Tuning a nanobody against an ArsR family regulator

The target is an ArsR family transcriptional regulator from Bacillales.

Target sequence: MENFECRNTEVVLEKFQVVTPIFQALGDENRQQIIMLLLESKQMNVTQITDKMEISRPAVSHHLKILRQAELIVSDRHGKEIFYSIIAGEFLKQVKDLLQAIESNY

Starting nanobody, numbered sequentially along the chain: QVQLQESGGGLVQAGGSLRLSCKASGIISRIIQTTWYRQAPGKERELVALIFRSGRTYTVDSVKGRFTISRDNVQNTVYLEMNNLKPEDTAVYYCNADLEGEDDDYWGQGTQVTVSS

Co-folded model of the target and the binder:
């Protein structure tokens, strides 16, 4: 019976797969700008974000959806208003795990 | 369409525990985030905890260490386990679901939690 031990390179591949959605979501200049805005402010709604960007409100909403689906930001509903903020600790942990796996290989 | 049904609220003494349930039905495969909110009398509704489709969770600092959010995928139910309850936790607790591809969200009816000293 095969008793499979996960090799360091296989662990690295697994950690890449975990962070891939994060990198895909952050690989857009507008989404990077939104992240920068949310890092500077504790929370912002769509109007506040749109006022600081050079794209339309529907485009901002589209990017926020992508960031939310990647679990990089949370939405907090105050009546009819939705405020967004970053979950920095979660994706930092996943990226750190990848870096640690790579370092173990070299 | 998604329907949410909260349960598990009630009256409890300070220091006690309750477990709230939010059972989801309908097109639940499209839920990307389930969130517990609470609203005390005369106060704004506030986020308490959430769980993503992936199972990752987030809990606000004011209840971290006392409240735990979890999900049972067989029963399609999200739980909020509340321990060491305090009078300031008294509120109506609401379950909310955000769906993939939709701007709108869905709310349950709310369940009352009352913590007496």
């Amino acid at each position: 019976m095969e008793n499979f031990e996960c090799r360091n390179t296989e662990v690295v591949l697994e950690k890449f797969q975990v962070v891939t959605p994060i990198f895909q979501a952050l690989g857009d200049e507008n989404r990077q700008q939104i992240i920068m805005l949310l890092l500077e402010s504790k929370q912002m709604n769509v109007t506040q974000i749109t006022d600081k960007m050079e794209i339309s409100r529907p485009a901002v909403s589209h990017h926020l959806k992508i960031l939310r689906q990647a679990e990089l930001i949370v939405s907090d509903r105050h009546g009819k208003e939705i405020f967004y903020s970053i979950i920095a600790g979660e994706f930092l942990k996943q990226v750190k795990d990848l870096l640690q796996a790579i370092e173990s290989n070299y | 369409q998604v329907q949410l049904q909260e349960s598990g609220g009630g009256l409890v003494q300070a220091g006690g525990s309750l477990r709230l349930s939010c059972k989801a039905s309908g097109i639940i495969s499209r839920i990307i985030q389930t969130t517990w909110y609470r609203q005390a009398p005369g106060k704004e509704r506030e986020l308490v905890a959430l769980i993503f489709r992936s199972g990752r969770t987030y809990t606000v600092d004011s209840v971290k260490g006392r409240f735990t959010i979890s999900r049972d995928n067989v029963q399609n139910t999200v739980y909020l386990e509340m321990n060491n309850l305090k009078p300031e936790d008294t509120a109506v607790y609401y379950c909310n679901a955000d769906l993939e591809g939709e701007d709108d969200d869905y709310w349950g009816q709310g369940t009352q939690v009352t913590v007496s000293s």

All structures here are modeled, so read every effect on binding as a prediction rather than a measurement.

The first mutant, S54Y/R56N in the nanobody's CDR2, is predicted to be damaging. In the starting design, S54 hydrogen-bonds to the target's E71, while R56 forms salt bridges with the target's E71 and E90. The mutant cannot be placed reliably. A bulky ring and a neutral amide may suit this acidic patch poorly, but their effects cannot be separated.

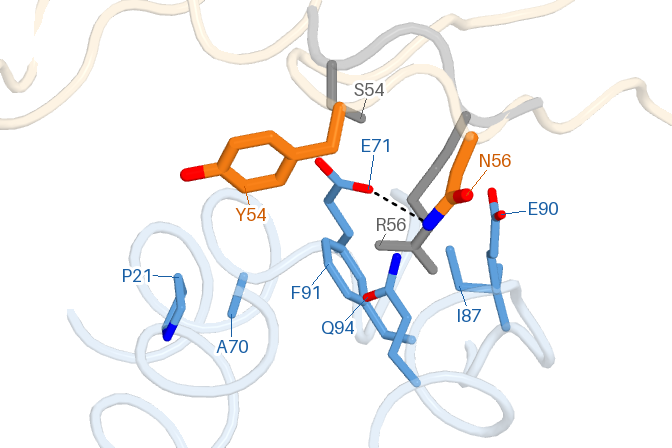
S54Y/R56N near the target's E71, I87 and E90, with old side chains in gray, new ones in orange and target residues in blue. In every panel, a dashed line is a polar contact in that particular model; the discussion ignores those that don't recur across predictions.

E102Y, in CDR3, is predicted to be advantageous. The glutamate only grazed the target's R68, whereas tyrosine rests against the target's V46, plausibly benefiting from a nonpolar neighbor. Elsewhere, the nanobody's Q33 gains a hydrogen bond to the target's S75 backbone, L99 bonds through its backbone to the target's R68, and F52 reaches the target's V74. This becomes the working design.

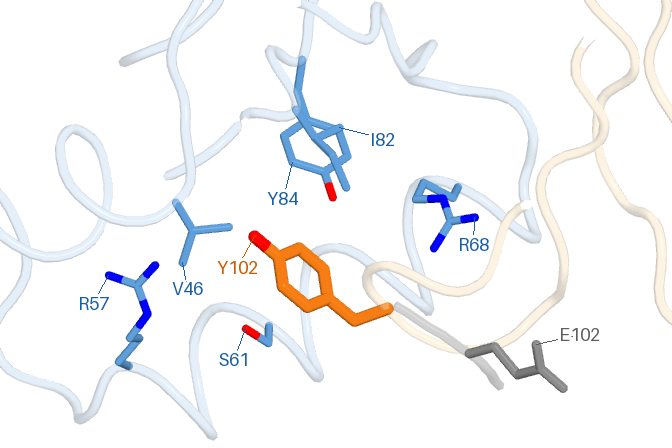
E102Y with the target's V46, S61, R68 and Y84, the old binder overlaid on the new pose.

Changing CDR2 and CDR3 together with F52V/Y102L is also predicted to be advantageous. Valine keeps phenylalanine's contact with the target's E71 but gives up V74 and I87. Leucine leaves V46 to nestle among the target's S61, L64, K65 and Y84, and its backbone bonds to the target's R77. That partly nonpolar helix surface seems a natural fit for leucine, though the credit belongs to the pair. Both changes are kept, despite the nanobody's D103 losing a salt bridge to R77.

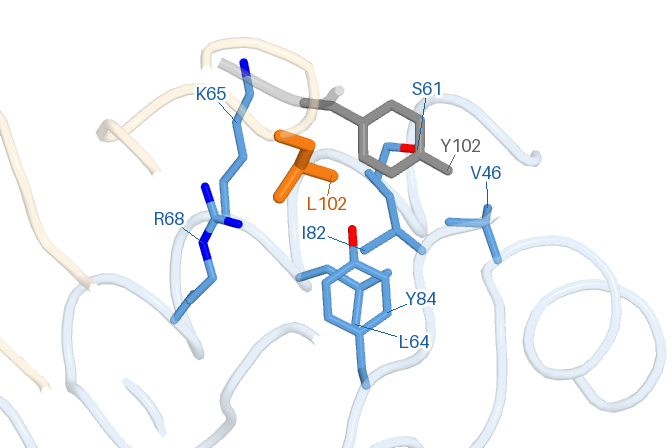
Y102L among the target's S61, L64, K65 and Y84.

For Q33D/L102E, the prediction is severely damaging. Q33, in CDR1, had lain against the target's S75 and bonded to its backbone, while L102 covered the patch around the target's L64. No dependable pose emerges with the two acids. Aspartate is shorter than glutamine and lacks its donor group, which might explain part of the loss.

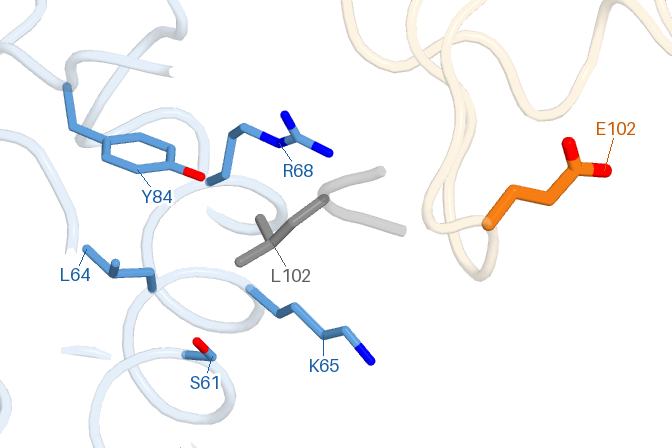
L102E near the target's S61, L64, K65 and Y84, the mutant overlaid on the earlier design's pose.

D104E, in CDR3, is predicted to be tolerated, with no real change. Either acid only brushes the target's R77, so the extra length appears to offer little. The nanobody's R56 loses a hydrogen bond to the target's E71 backbone, and the working design stays as it is.

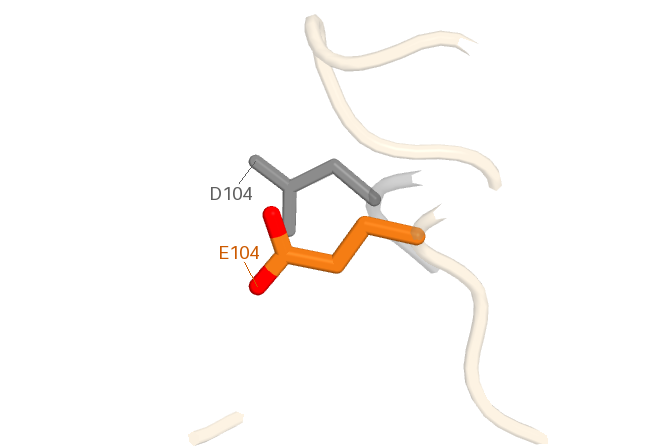
D104E, with no target residue close enough to draw.

The CDR2 pair R53L/S54N is predicted to be severely damaging. Both positions keep their backbone hydrogen bonds to the target's E71, and asparagine preserves serine's side-chain bond while adding some packing. The contacts do not explain this result. Removing a positive charge near an acidic patch is one possible cause.

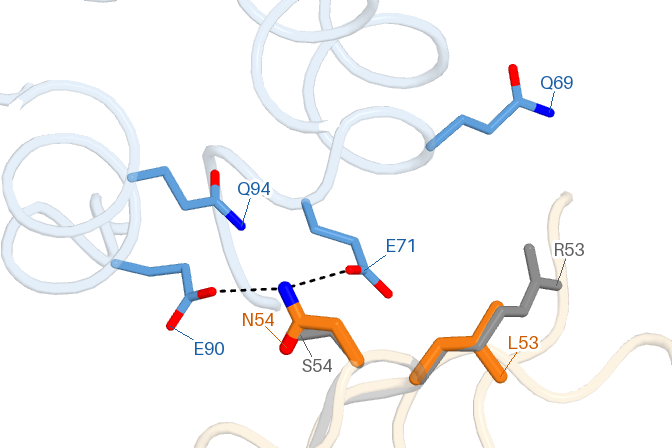
R53L/S54N beside the target's Q69, E71 and E90.

R56S/L102E is predicted to be tolerated, offering no gain, and is not kept. Serine gives up arginine's bond to the target's E71 backbone and hardly reaches I87 and E90. Glutamate abandons leucine's patch and just skims the target's R68, while the nanobody's D103 picks up a backbone bond to the target's R77. Since L102E can be accommodated here, suspicion for the earlier Q33D/L102E result shifts toward Q33D.

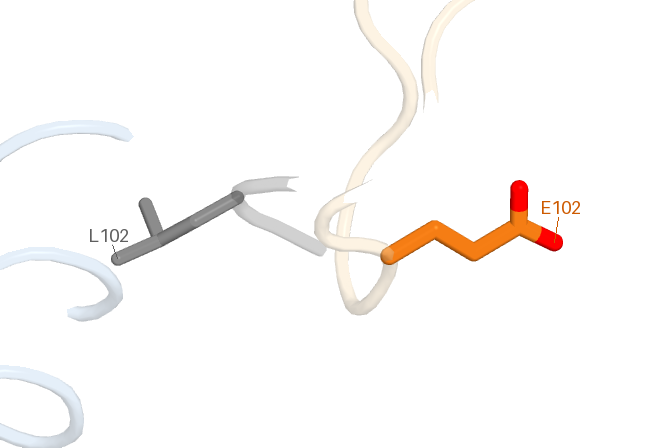
L102E, the old binder overlaid on the new pose, with no target residue close enough to draw.

With V52R/D98I, spanning CDR2 and CDR3, the predicted effect is severely damaging. V52 had touched the target's E71, and D98 had formed salt bridges with the target's R68 and R77. The mutant has no trustworthy pose. Arginine may be too long and charged for position 52, or isoleucine may sit badly between two target arginines.

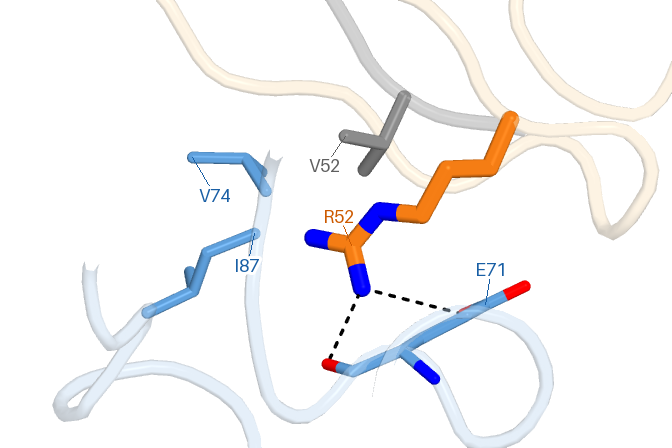
V52R near the target's E71, V74 and I87.

I32Y/G101Q is predicted to be tolerated and leaves the working design unchanged. In CDR1, tyrosine trades isoleucine's contact with the target's R68 for one with Q69. In CDR3, glutamine loses glycine's backbone bond to R68 and only grazes the target's K65 and R68. Neither contact appears indispensable.

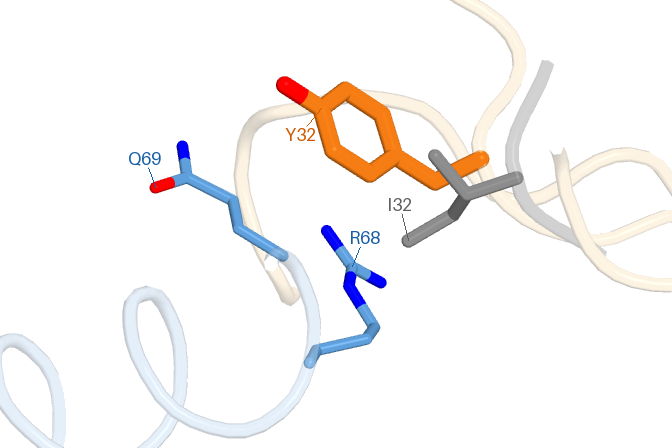
I32Y beside the target's R68 and Q69.

Y58R/D98G is predicted to be advantageous. In CDR2, Y58 had no stable contact, but the long arginine hydrogen-bonds to the target's S85 and the backbone of I86. In CDR3, glycine surrenders both of aspartate's salt bridges. Around it, the nanobody's Q33 gains a hydrogen bond to the target's S75, framework Y37 gains one to D76, and D103 regains its salt bridge with R77, while L102 loses its backbone bond there. The new arginine bonds, a resettling around glycine, or both could be responsible. The pair joins the working design.

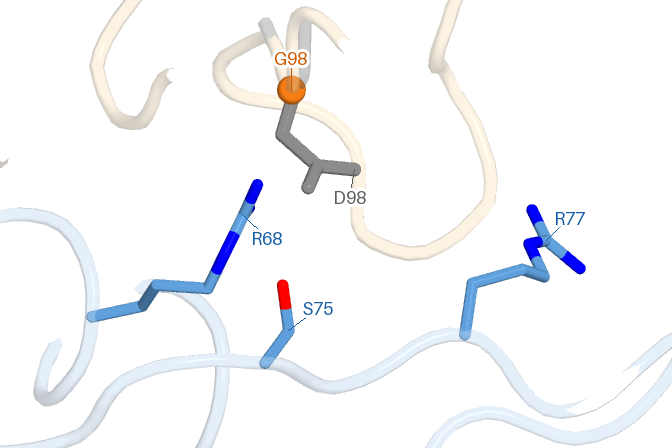
D98G near the target's R68, S75 and R77.

Next, V52F/L99Y is predicted to be damaging. Phenylalanine again reaches the target's V74 and I87 as well as E71, and tyrosine keeps leucine's backbone bond from CDR3 to the target's R68. However, three hydrogen bonds vanish, from the nanobody's Q33, R53 and R58 to the target's S75, E71 and S85, respectively. The added bulk may nudge these partners apart.

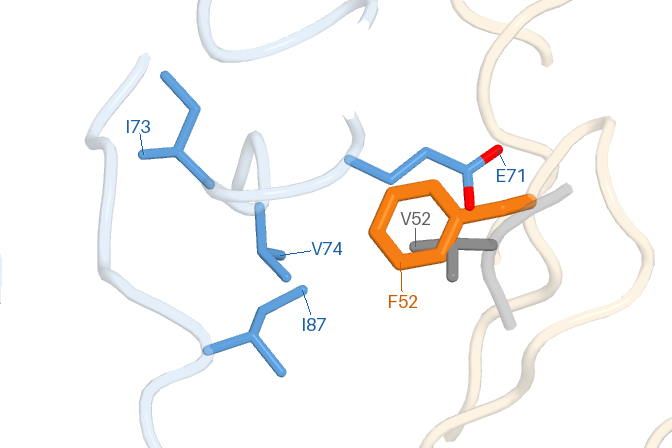
V52F with the target's E71, I73, V74 and I87.

Within CDR3, E100D/L102Y is predicted to be tolerated, without benefit. Position 100 moves its backbone bond from the target's R68 to Q69, which the aspartate also touches. Tyrosine retains only the target's S61 from leucine's patch. The working design keeps E100 and L102.

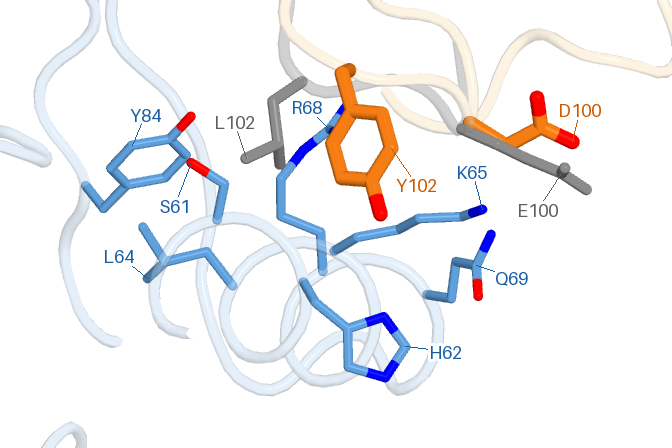
E100D/L102Y along the target's S61, K65, R68 and Q69.

V52L/L102Y is likewise predicted to be tolerated and is set aside. Leucine at 52 adds the target's V74 to valine's contact with E71, while tyrosine again touches only the target's S61. A modestly larger aliphatic side chain seems to fit at 52.

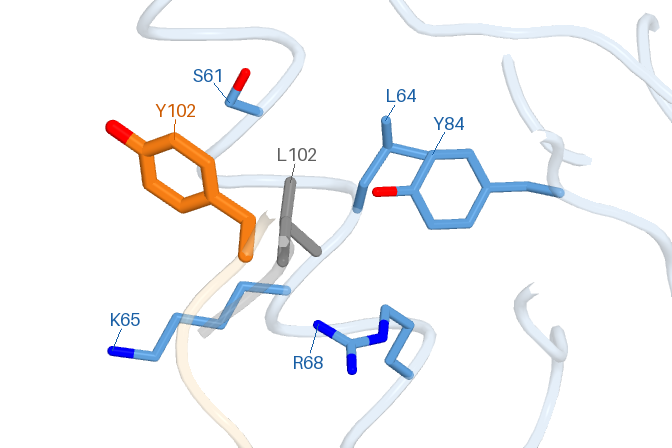
L102Y near the target's S61, L64, K65 and Y84.

The prediction for R56S/L102Y is again tolerated, with nothing carried forward. Serine loses arginine's salt bridge to the target's E71 but still touches E90, and tyrosine shrinks leucine's footprint to the target's S61. Two neutral results with R56S suggest that this arginine is dispensable.

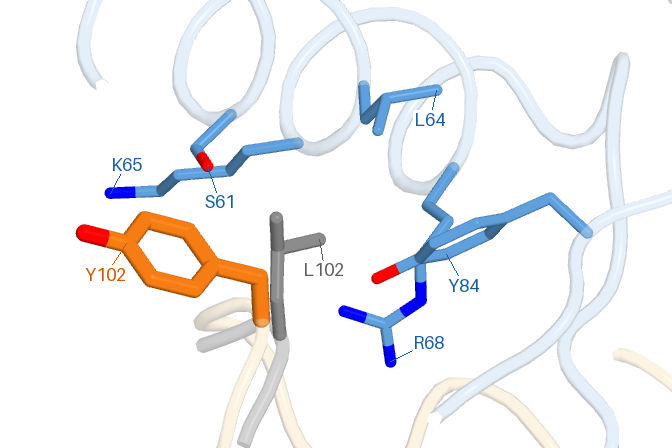
L102Y beside the target's S61, K65, R68 and Y84.

I32L/L99R is predicted to be tolerated, so the working design stands. Leucine at 32 keeps isoleucine's contact with the target's R68 and adds Q69. Position 99 bonds to R68 through its backbone both before and after, which may be why so different a side chain is acceptable.

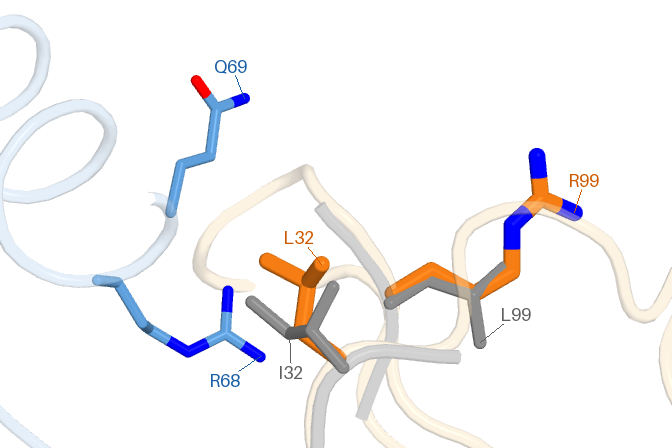
I32L/L99R beside the target's R68 and Q69.

S54D/G101F is predicted to be damaging. Aspartate keeps the backbone bond to the target's E71 but replaces serine's side-chain hydrogen bond with a close approach of two negative charges. Phenylalanine leans on the target's K65, where glycine had merely skimmed R68. The nanobody also loses R56's salt bridge to E71, Q33's side-chain bond to S75 and E100's backbone bond to R68. Repulsion is a plausible cause, though G101F may contribute.

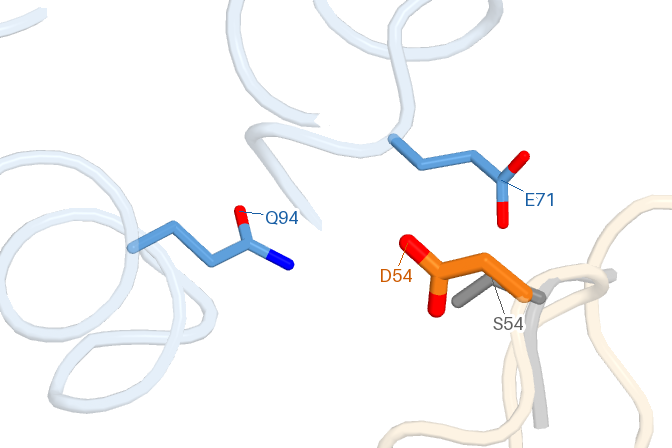
S54D near the target's E71 and Q94.

The best design overall carries F52V, Y58R, D98G and E102L. It is predicted to be far better than the start and has a confidently modeled interface.

Final nanobody: QVQLQESGGGLVQAGGSLRLSCKASGIISRIIQTTWYRQAPGKERELVALIVRSGRTRTVDSVKGRFTISRDNVQNTVYLEMNNLKPEDTAVYYCNAGLEGLDDDYWGQGTQVTVSS

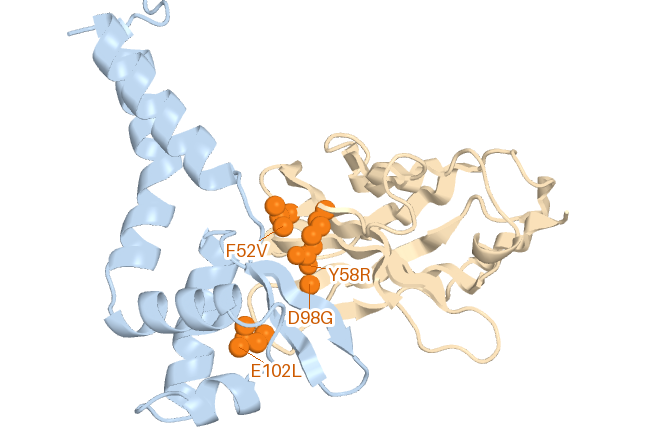
The whole final complex, with the target in pale blue, the nanobody in pale orange and the side chains that differ from the start as orange spheres.

The predictions favor a binder that surrounds the target's E71 with hydrogen bonds, from the backbones of nanobody positions 53 and 54 and a small serine at 54. Along the target's V74 to R77 strand, the favored design places Q33 at S75, Y37 at D76 and R77, and L47 and L50 against D76 and V74. D103 and D105 balance the charge of the target's R77, with W107 resting against it.

The models also favor a modest aliphatic residue at nanobody position 52, and arginine at 58, reaching the target's S85 and I86, paired with glycine at 98. Leucine at 102 covers the target's L64 and Y84 patch, although tyrosine and even glutamate are tolerated in some combinations. Positions 32, 56, 100 and 104 accept the alternatives tried in neutral mutants, and the backbones of 99 and 100 hold the target's R68.

The predictions argue against an acid at 33, replacing R53 or S54, arginine at 52 with isoleucine at 98, and aromatic rings at both 52 and 99. Each warning comes from paired changes, so none is pinned on a single residue.